The target is a fungal peptide-methionine (R)-S-oxide reductase, an enzyme that repairs oxidized methionine in proteins.

Target sequence: MTSYPVQKTPQEWQAILTPEQYRILRLKGTEPPGSGVYDKHYPSKGIYRCAGCDAPLYKASHKFSSGCGWPAYYDCIPGAVERHEDRSHGMVRTEIVCARCGGHLGHVFKGEGFPTPTDERHCVNSISLRFTEDEEEAGEGKKDEEGENKA

The starting design is a helical minibinder of 94 residues: DDFYDYFFDDDDDIDRDDLYEYYNDFLEYFYIFFSRQPRFDRRLYRQAIREFRQLAILFDELLRDDNSEREFSRRYRRLRRVMRRIVRIARRLA

Computed backbone of the complex, before any changes:
Amino acid sequence: MTSYPVQKTPQEWQAILTPEQYRILRLKGTEPPGSGVYDKHYPSKGIYRCAGCDAPLYKASHKFSSGCGWPAYYDCIPGAVERHEDRSHGMVRTEIVCARCGGHLGHVFKGEGFPTPTDERHCVNSISLRFTEDEEEAGEGKKDEEGENKA
Amino acid sequence: DDFYDYFFDDDDDIDRDDLYEYYNDFLEYFYIFFSRQPRFDRRLYRQAIREFRQLAILFDELLRDDNSEREFSRRYRRLRRVMRRIVRIARRLA
């Protein structure tokens, strides 16, 4: 899908994103390997969110060590990420983007044999992410109203 | 070989308007290379990472608004030298 819940003009994005965030999230750039603050970041708890729109994308428990120089995740929060075929550079890859704003995250790879629960590795730019230690918004987003009934 | 010719076939000058795309293209090729080969020689990999950190510093310096044309050209040539070193390390990893 190309119609996202969060849509901003290039100027609006540039007003809230750093130049490097804009280059990666909106222009589909990539950070140099090993340069990202989350590359060797393995917290016991927390959420990695989209740096552009703050949508929760990955739990700390999804993160694993791939040795490739970018944050790696074997799974994402359900519905958080969209996939698109990427035929650039004469090959077929699967781009992953934030499902809420379309911000570029990186690519997902399959069949690599890592000892993780899935056959997938989301290879994600640290600059596309913002980590927070709380998990209140990870599963549901019911903070602004009572749960199912009472509060 | 074809990789090297693609990025270094031209002279050591670039239009400022083309700098972002050039840098992004370079990083994308190495993203493809590194993201698909997670089992490299750890020593060569660390060497490459140090060069990439230097590359990021040089790129940030190139983005500064107060670069004269001479300063920009000098910094760009330095950026290119780091890029060449990265290519050499990657050939050894392959």
């Amino acid at each position: 899908m190309t119609s996202y819940p969060v849509q901003k003009t290039p100027q609006e994005w540039q007003a809230i994103l750093t130049p490097e965030q804009y280059r990666i999230l909106r222009l589909k750039g990539t950070e140099p390997p090993g340069s990202g603050v989350y590359d060797k970041h393995y917290p016991s708890k927390g959420i990695y969110r989209c740096a552009g729109c703050d949508a929760p994308l990955y739990k700390a428990s999804h993160k694993f060590s791939s040795g490739c120089g970018w944050p790696a995740y074997y799974d994402c929060i359900p519905g958080a990420v969209e996939r698109h075929e990427d035929r650039s550079h004469g090959m077929v890859r699967t781009e992953i983007v934030c499902a809420r704003c379309g911000g570029h995250l990186g690519h997902v790879f399959k069949g690599e044999g890592f000892p993780t629960p899935t056959d997938e590795r989301h290879c994600v730019n640290s600059i596309s992410l913002r980590f927070t230690e709380d998990e209140e918004e990870a599963g549901e987003g019911k903070k602004d109203e009572e749960g199912e009934n009472k509060a | 070989d074809d990789f090297y010719d693609y990025f270094f076939d031209d002279d050591d000058d670039i239009d400022r308007d083309d700098l972002y795309e050039y840098y992004n293209d370079f990083l994308e090729y190495f993203y493809i290379f590194f993201s698909r080969q997670p089992r490299f020689d750890r020593r060569l990999y660390r060497q490459a990472i140090r060069e990439f950190r230097q590359l990021a510093i040089l790129f940030d310096e190139l983005l500064r608004d107060d670069n004269s044309e001479r300063e920009f050209s000098r910094r760009y040539r330095r950026l290119r030298r780091v890029m060449r070193r990265i290519v050499r390390i990657a050939r050894r990893l392959a």

The site consists largely of target loops, including Thr30 to Gly34, Trp70 and His89, with Arg23 on a helix and Arg93 and Arg121 on strands. The binder meets it with helices 2 and 3. Nothing here is measured in a lab: the structures are predicted, and each effect is judged by a computed score. Below, mutated residues are the binder's, and the partners they contact are the target's.

## Design 1: L27H + R53L

Leu27 in helix 2 rests against Thr30 and Pro32, while Arg53 in helix 3 hydrogen-bonds to the Gly34 backbone. The modelled interaction gets much weaker. No reliable pose emerges; polar histidine may suit the proline surface poorly, but either mutation could be responsible.

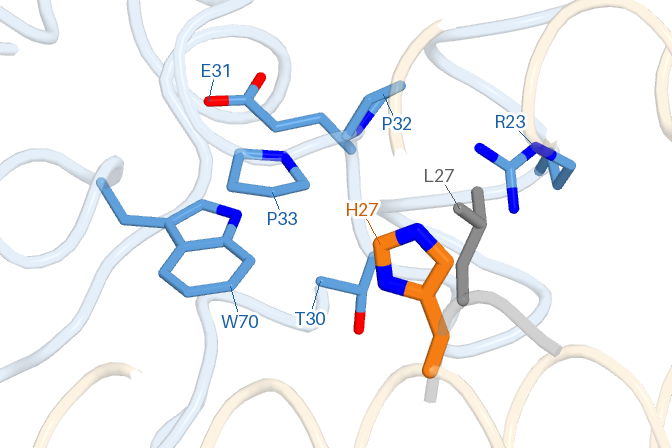
L27H near target Thr30 and Pro32, with the old side chain gray, the new one orange and target residues blue. Here and below, any dashes link polar atoms that lie close in one sampled model; the text counts only contacts that most of the models share.

## Design 2: I49R

Ile49 in helix 3 lies against Pro33 and Gly34. Arginine is predicted to diminish binding sharply. The binder cannot be placed reliably, suggesting that this close nonpolar contact cannot accommodate a long, charged side chain.

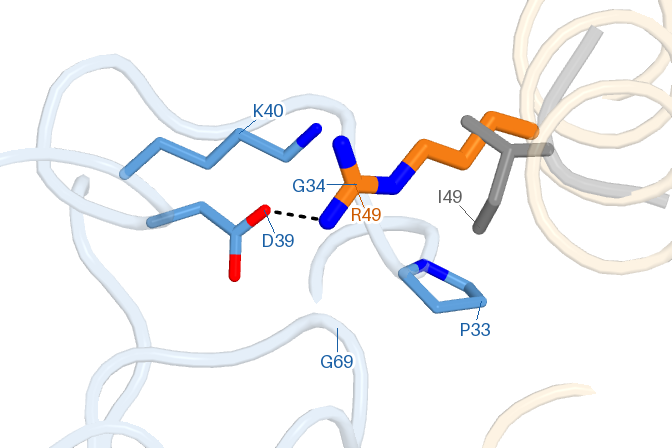
I49R beside target Pro33 and Gly34.

## Design 3: E28D + P38R

Glu28 in helix 2 touches His89 and forms a salt bridge with Arg93, but sits near the similarly charged Asp86. Loop residue Pro38 grazes Ser66 and Gly67. This design outperforms the start in silico, and both mutations are kept.

The shorter Asp28 retains the salt bridge, hydrogen-bonds to His89 and avoids Asp86. Arg38 reaches Phe114 and Glu112, pairing with the glutamate's charge and bonding to its backbone. Reduced repulsion and the added loop contact may both help.

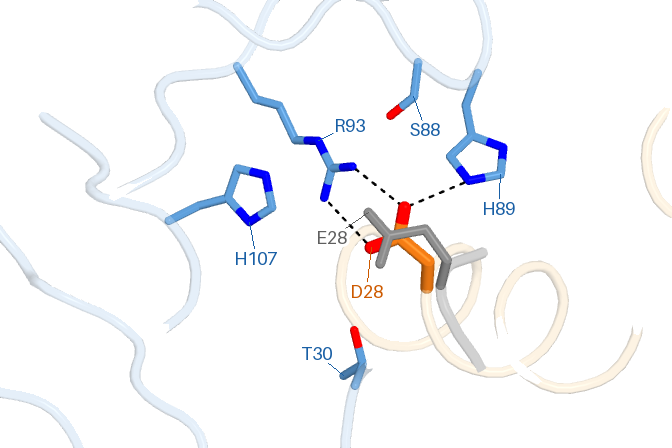
E28D beside target His89 and Arg93.

## Design 4: Y29L + L63V

Neither Tyr29 in helix 2 nor Leu63 in helix 3 touches the target consistently. The pair is predicted to strengthen binding and is carried forward. Leu29 takes over packing against His89 from binder Asp28, while Val63 has no lasting partner. The leucine may cover the ring better, though its effect is not isolated.

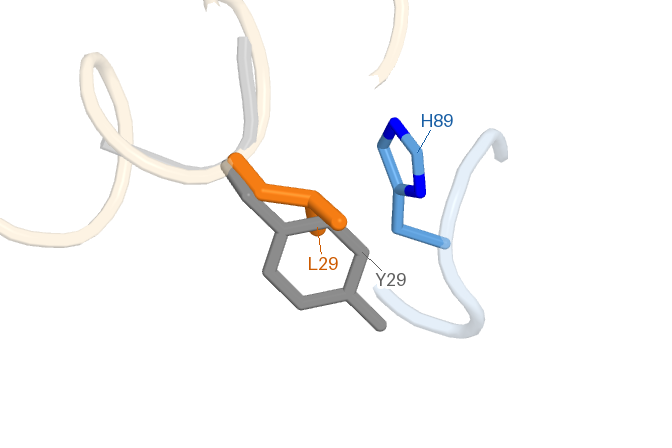
Y29L next to target His89.

## Design 5: Y23G + Y45I

Tyr23 in helix 2 leans on Arg23, and Tyr45 in helix 3 now only brushes Cys68 and Gly69. By the score, the result is far inferior to the best design so far. Its pose is uncertain. Glycine removes a packing surface and may loosen the helix, but Y45I could also contribute.

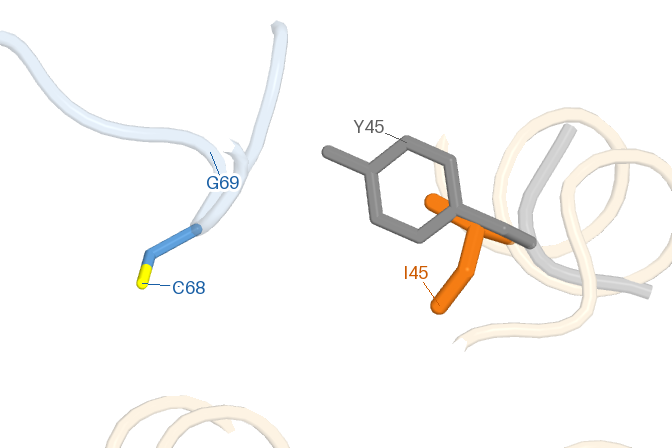
Y45I laid onto the earlier design's pose, near target Cys68 and Gly69.

## Design 6: S35N

Ser35, late in helix 2, contacts Phe109 and bonds to Arg121 through its own backbone. Asparagine is predicted to boost binding and joins the best design so far. It keeps the Phe109 contact and bonds to Arg121 through its side chain, probably because the amide reaches further than serine's hydroxyl.

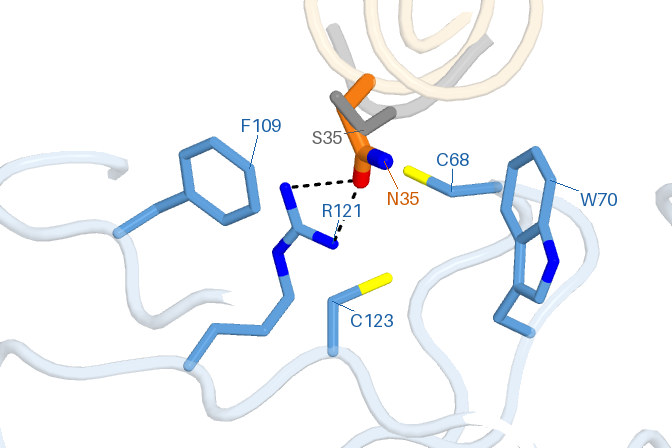
S35N with target Phe109 and Arg121.

## Design 7: F34L + R36P

Near the end of helix 2, Phe34 sits against Pro33 and Trp70, and Arg36 skims Met91. The design underperforms in silico and is dropped. Leu34 keeps both partners and Pro36 meets Glu112. Binder Arg38 loses its bond to the Glu112 backbone, although helix 3 gains hydrogen bonds. Lost aromatic surface or strain from proline may outweigh those gains.

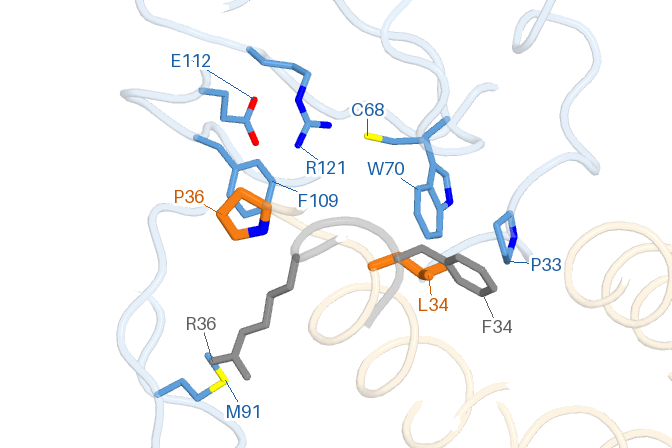
F34L + R36P near target Pro33, Trp70, Met91 and Glu112.

## Design 8: D28N + F52W

Asp28 bonds to His89 and Arg93, and Phe52 in helix 3 covers Pro32 and Pro33. These mutations are predicted to weaken binding greatly. Without a dependable pose the cause is unclear: asparagine lacks the charge for the salt bridge, and tryptophan may crowd the prolines.

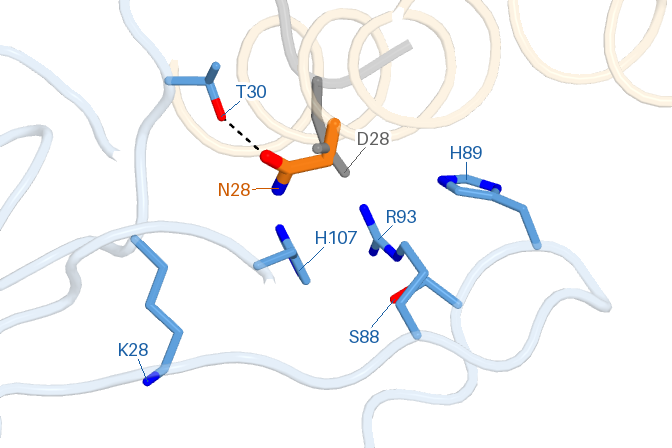
D28N near target His89 and Arg93.

## Design 9: N24H + F59W

Asn24 in helix 2 hydrogen-bonds to Arg23 and fits against it and Gly29; Phe59 in helix 3 also contacts Arg23. The modelled interaction becomes far weaker. Both new rings make only glancing contacts and the hydrogen bond disappears, suggesting that larger side chains fit poorly around this arginine.

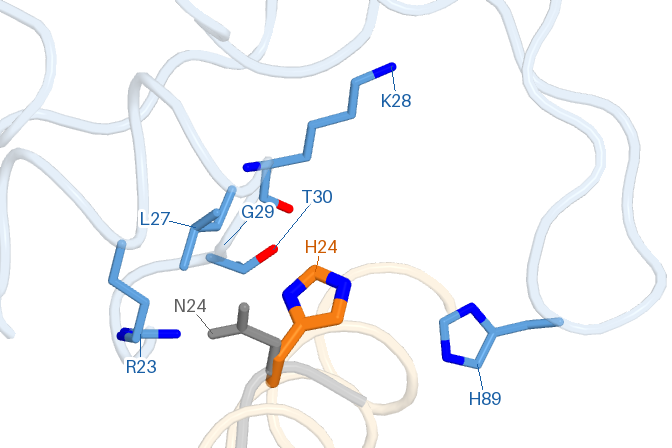
N24H near target Arg23, Lys28, Gly29 and Thr30.

## Design 10: N24D + F59Q

The same two neighbors of target Arg23, Asn24 and Phe59, become aspartate and glutamine. This design is inferior by the score. Asp24 forms a salt bridge with Arg23 but no longer packs there, and Gln59 has no steady partner. The charge pair apparently cannot replace the lost packing.

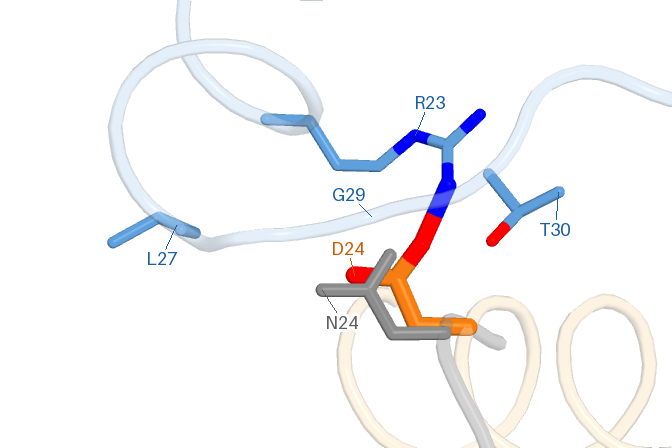
N24D beside target Arg23 and Gly29.

## Design 11: Y31L + I32E

In helix 2, Tyr31 nestles among Thr30, Trp70, His107 and Cys123, bonding to the backbones of the last two. Ile32 contacts His89, Met91 and Arg93. The pair is predicted to diminish binding severely, and no trustworthy pose remains. Leucine lacks tyrosine's ring and hydroxyl, while glutamate puts charge beside a methionine; either could disrupt the interface.

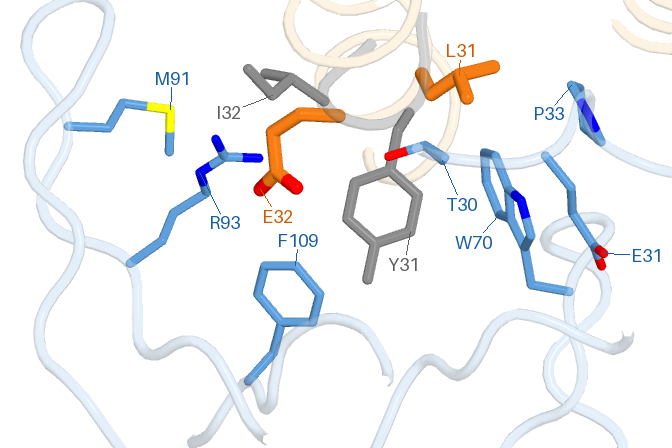
Y31L + I32E among target Thr30, Trp70, Met91 and Arg93.

## Design 12: N35F

Asn35 touches Phe109 and hydrogen-bonds to Arg121. With phenylalanine, the design underperforms by a wide margin in silico. The ring lies against Glu112 and Arg121, losing both the hydrogen bond and this position's Phe109 contact. A compact polar group likely suits the spot better.

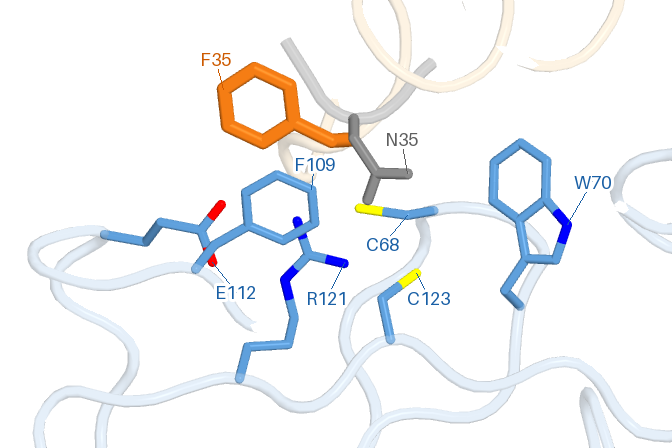
N35F with target Phe109, Glu112 and Arg121.

## Design 13: I32F + R53L

Ile32 spans His89, Met91 and Arg93, whereas Arg53 now scarcely reaches Gly34. The modelled interaction gets weaker. Phe32 retains only Met91, and Leu53 meets target Ser35. Binder Leu29 and Arg38 also lose packing, so the bulkier ring may shift its neighbors.

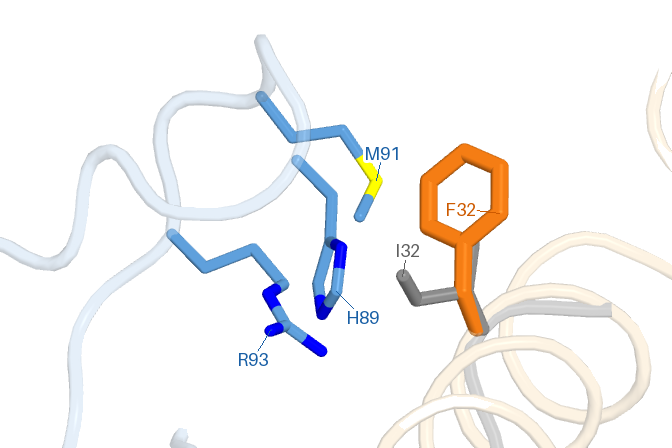
I32F near target His89, Met91 and Arg93.

## Design 14: N24L + F52Q

Asn24 bonds to Arg23, and Phe52 lies over Pro32 and Pro33. Replacing both is predicted to weaken binding substantially. No convincing pose is found. Plausibly both are mismatched, since leucine's side chain cannot hydrogen-bond and glutamine offers the prolines no aromatic face.

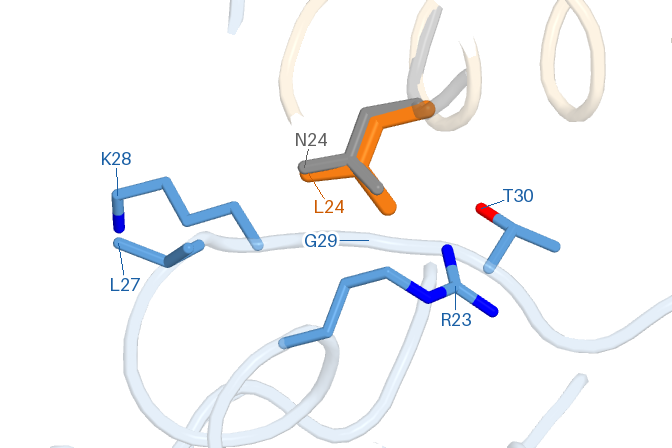
N24L laid onto the earlier design's pose, near target Arg23 and Gly29.

## Design 15: L27Y + I49T

Binder Leu27 contacts Thr30 and Pro32, and Ile49 contacts Pro33 and Gly34. The variant is far inferior by the score. Tyr27 adds Glu31 as a partner, while Thr49 trades packing for a bond to the Pro33 backbone. This loop seems to favor nonpolar cover over added polar groups.

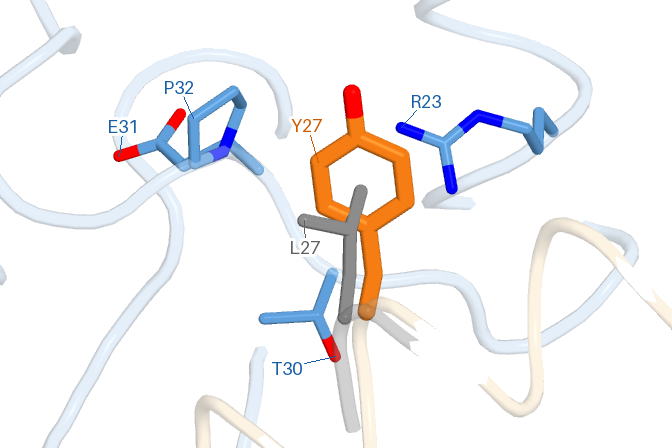
L27Y against target Thr30, Glu31 and Pro32.

## Design 16: L27F

Only binder Leu27, against Thr30 and Pro32, changes here. Phenylalanine is predicted to diminish binding. It keeps both partners and adds Glu31, but binder Arg38 loses contacts with Glu112, and binder Phe59 comes off Arg23. The larger ring may nudge the whole binder out of position.

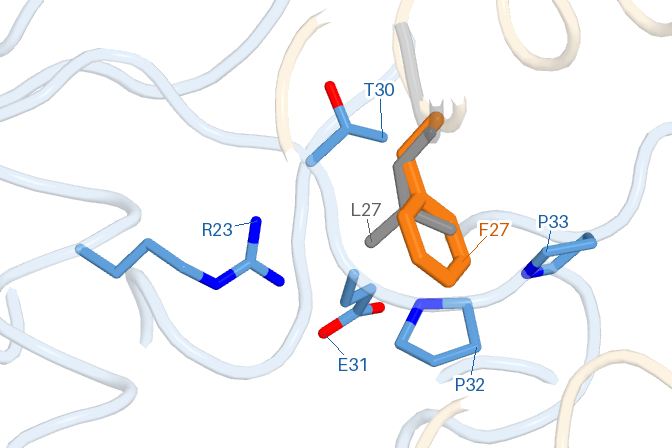
L27F beside target Thr30, Glu31 and Pro32.

## Design 17: L27Q + I32V

Binder Leu27 covers Thr30 and Pro32, while Ile32 reaches His89, Met91 and Arg93. The modelled interaction weakens greatly. Gln27 keeps only Pro32, Val32 keeps only Met91, and binder Asn24 stops packing against Arg23. Thinner packing along helix 2 is the likely cost.

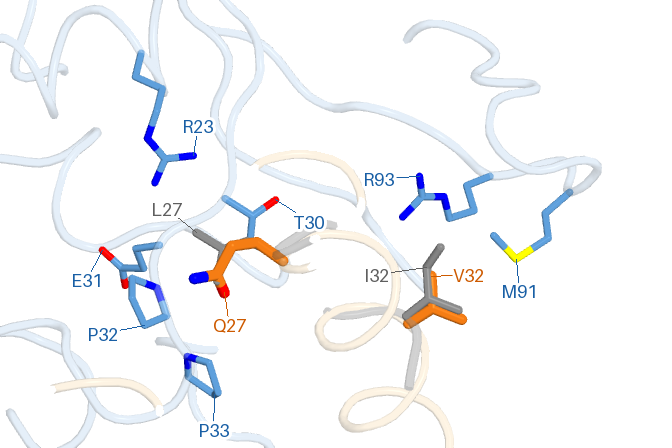
L27Q + I32V near target Thr30, Pro32, Met91 and Arg93.

## The resulting binder

Design 6 is the best overall and far outperforms the start in silico. It carries E28D + Y29L + S35N + P38R + L63V, and its interface is predicted with confidence.

Final sequence: DDFYDYFFDDDDDIDRDDLYEYYNDFLDLFYIFFNRQRRFDRRLYRQAIREFRQLAILFDELVRDDNSEREFSRRYRRLRRVMRRIVRIARRLA

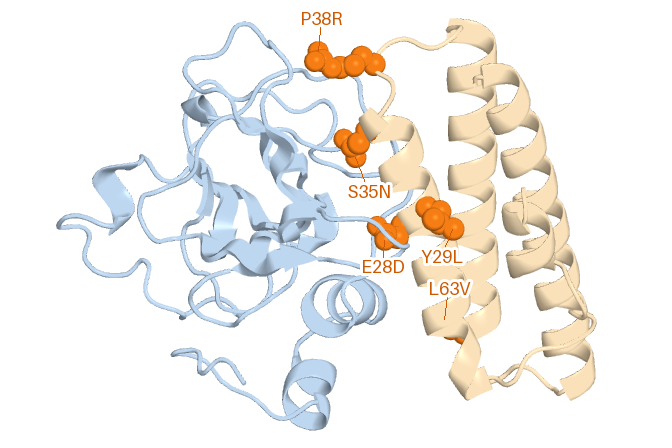
The final complex, with the target pale blue, the binder pale orange and side chains that differ from the start as orange spheres.

## What this target wants

The predictions favor a nonpolar center. Binder Leu27, Phe34, Ile49 and Phe52 cover the target's Pro32 and Pro33 loop, Tyr31 combines aromatic packing with bonds to the target backbone, and Leu29 and Ile32 meet target His89. Leucine beats phenylalanine at position 27, and isoleucine beats arginine at 49. Evidence for the others comes from paired mutations and is less certain.

Around that center, the predictions favor well-fitted polar partners: binder Asn24 for target Arg23, Asp28 for His89 and Arg93, Arg38 for Glu112 and, most clearly, Asn35 for Arg121. Binder Tyr23 and Phe59 add aromatic packing around target Arg23.

The computed results argue against charged or polar groups over the prolines, bulky rings at binder positions 27 and 35, and giving up existing packing for a new salt bridge or hydrogen bond.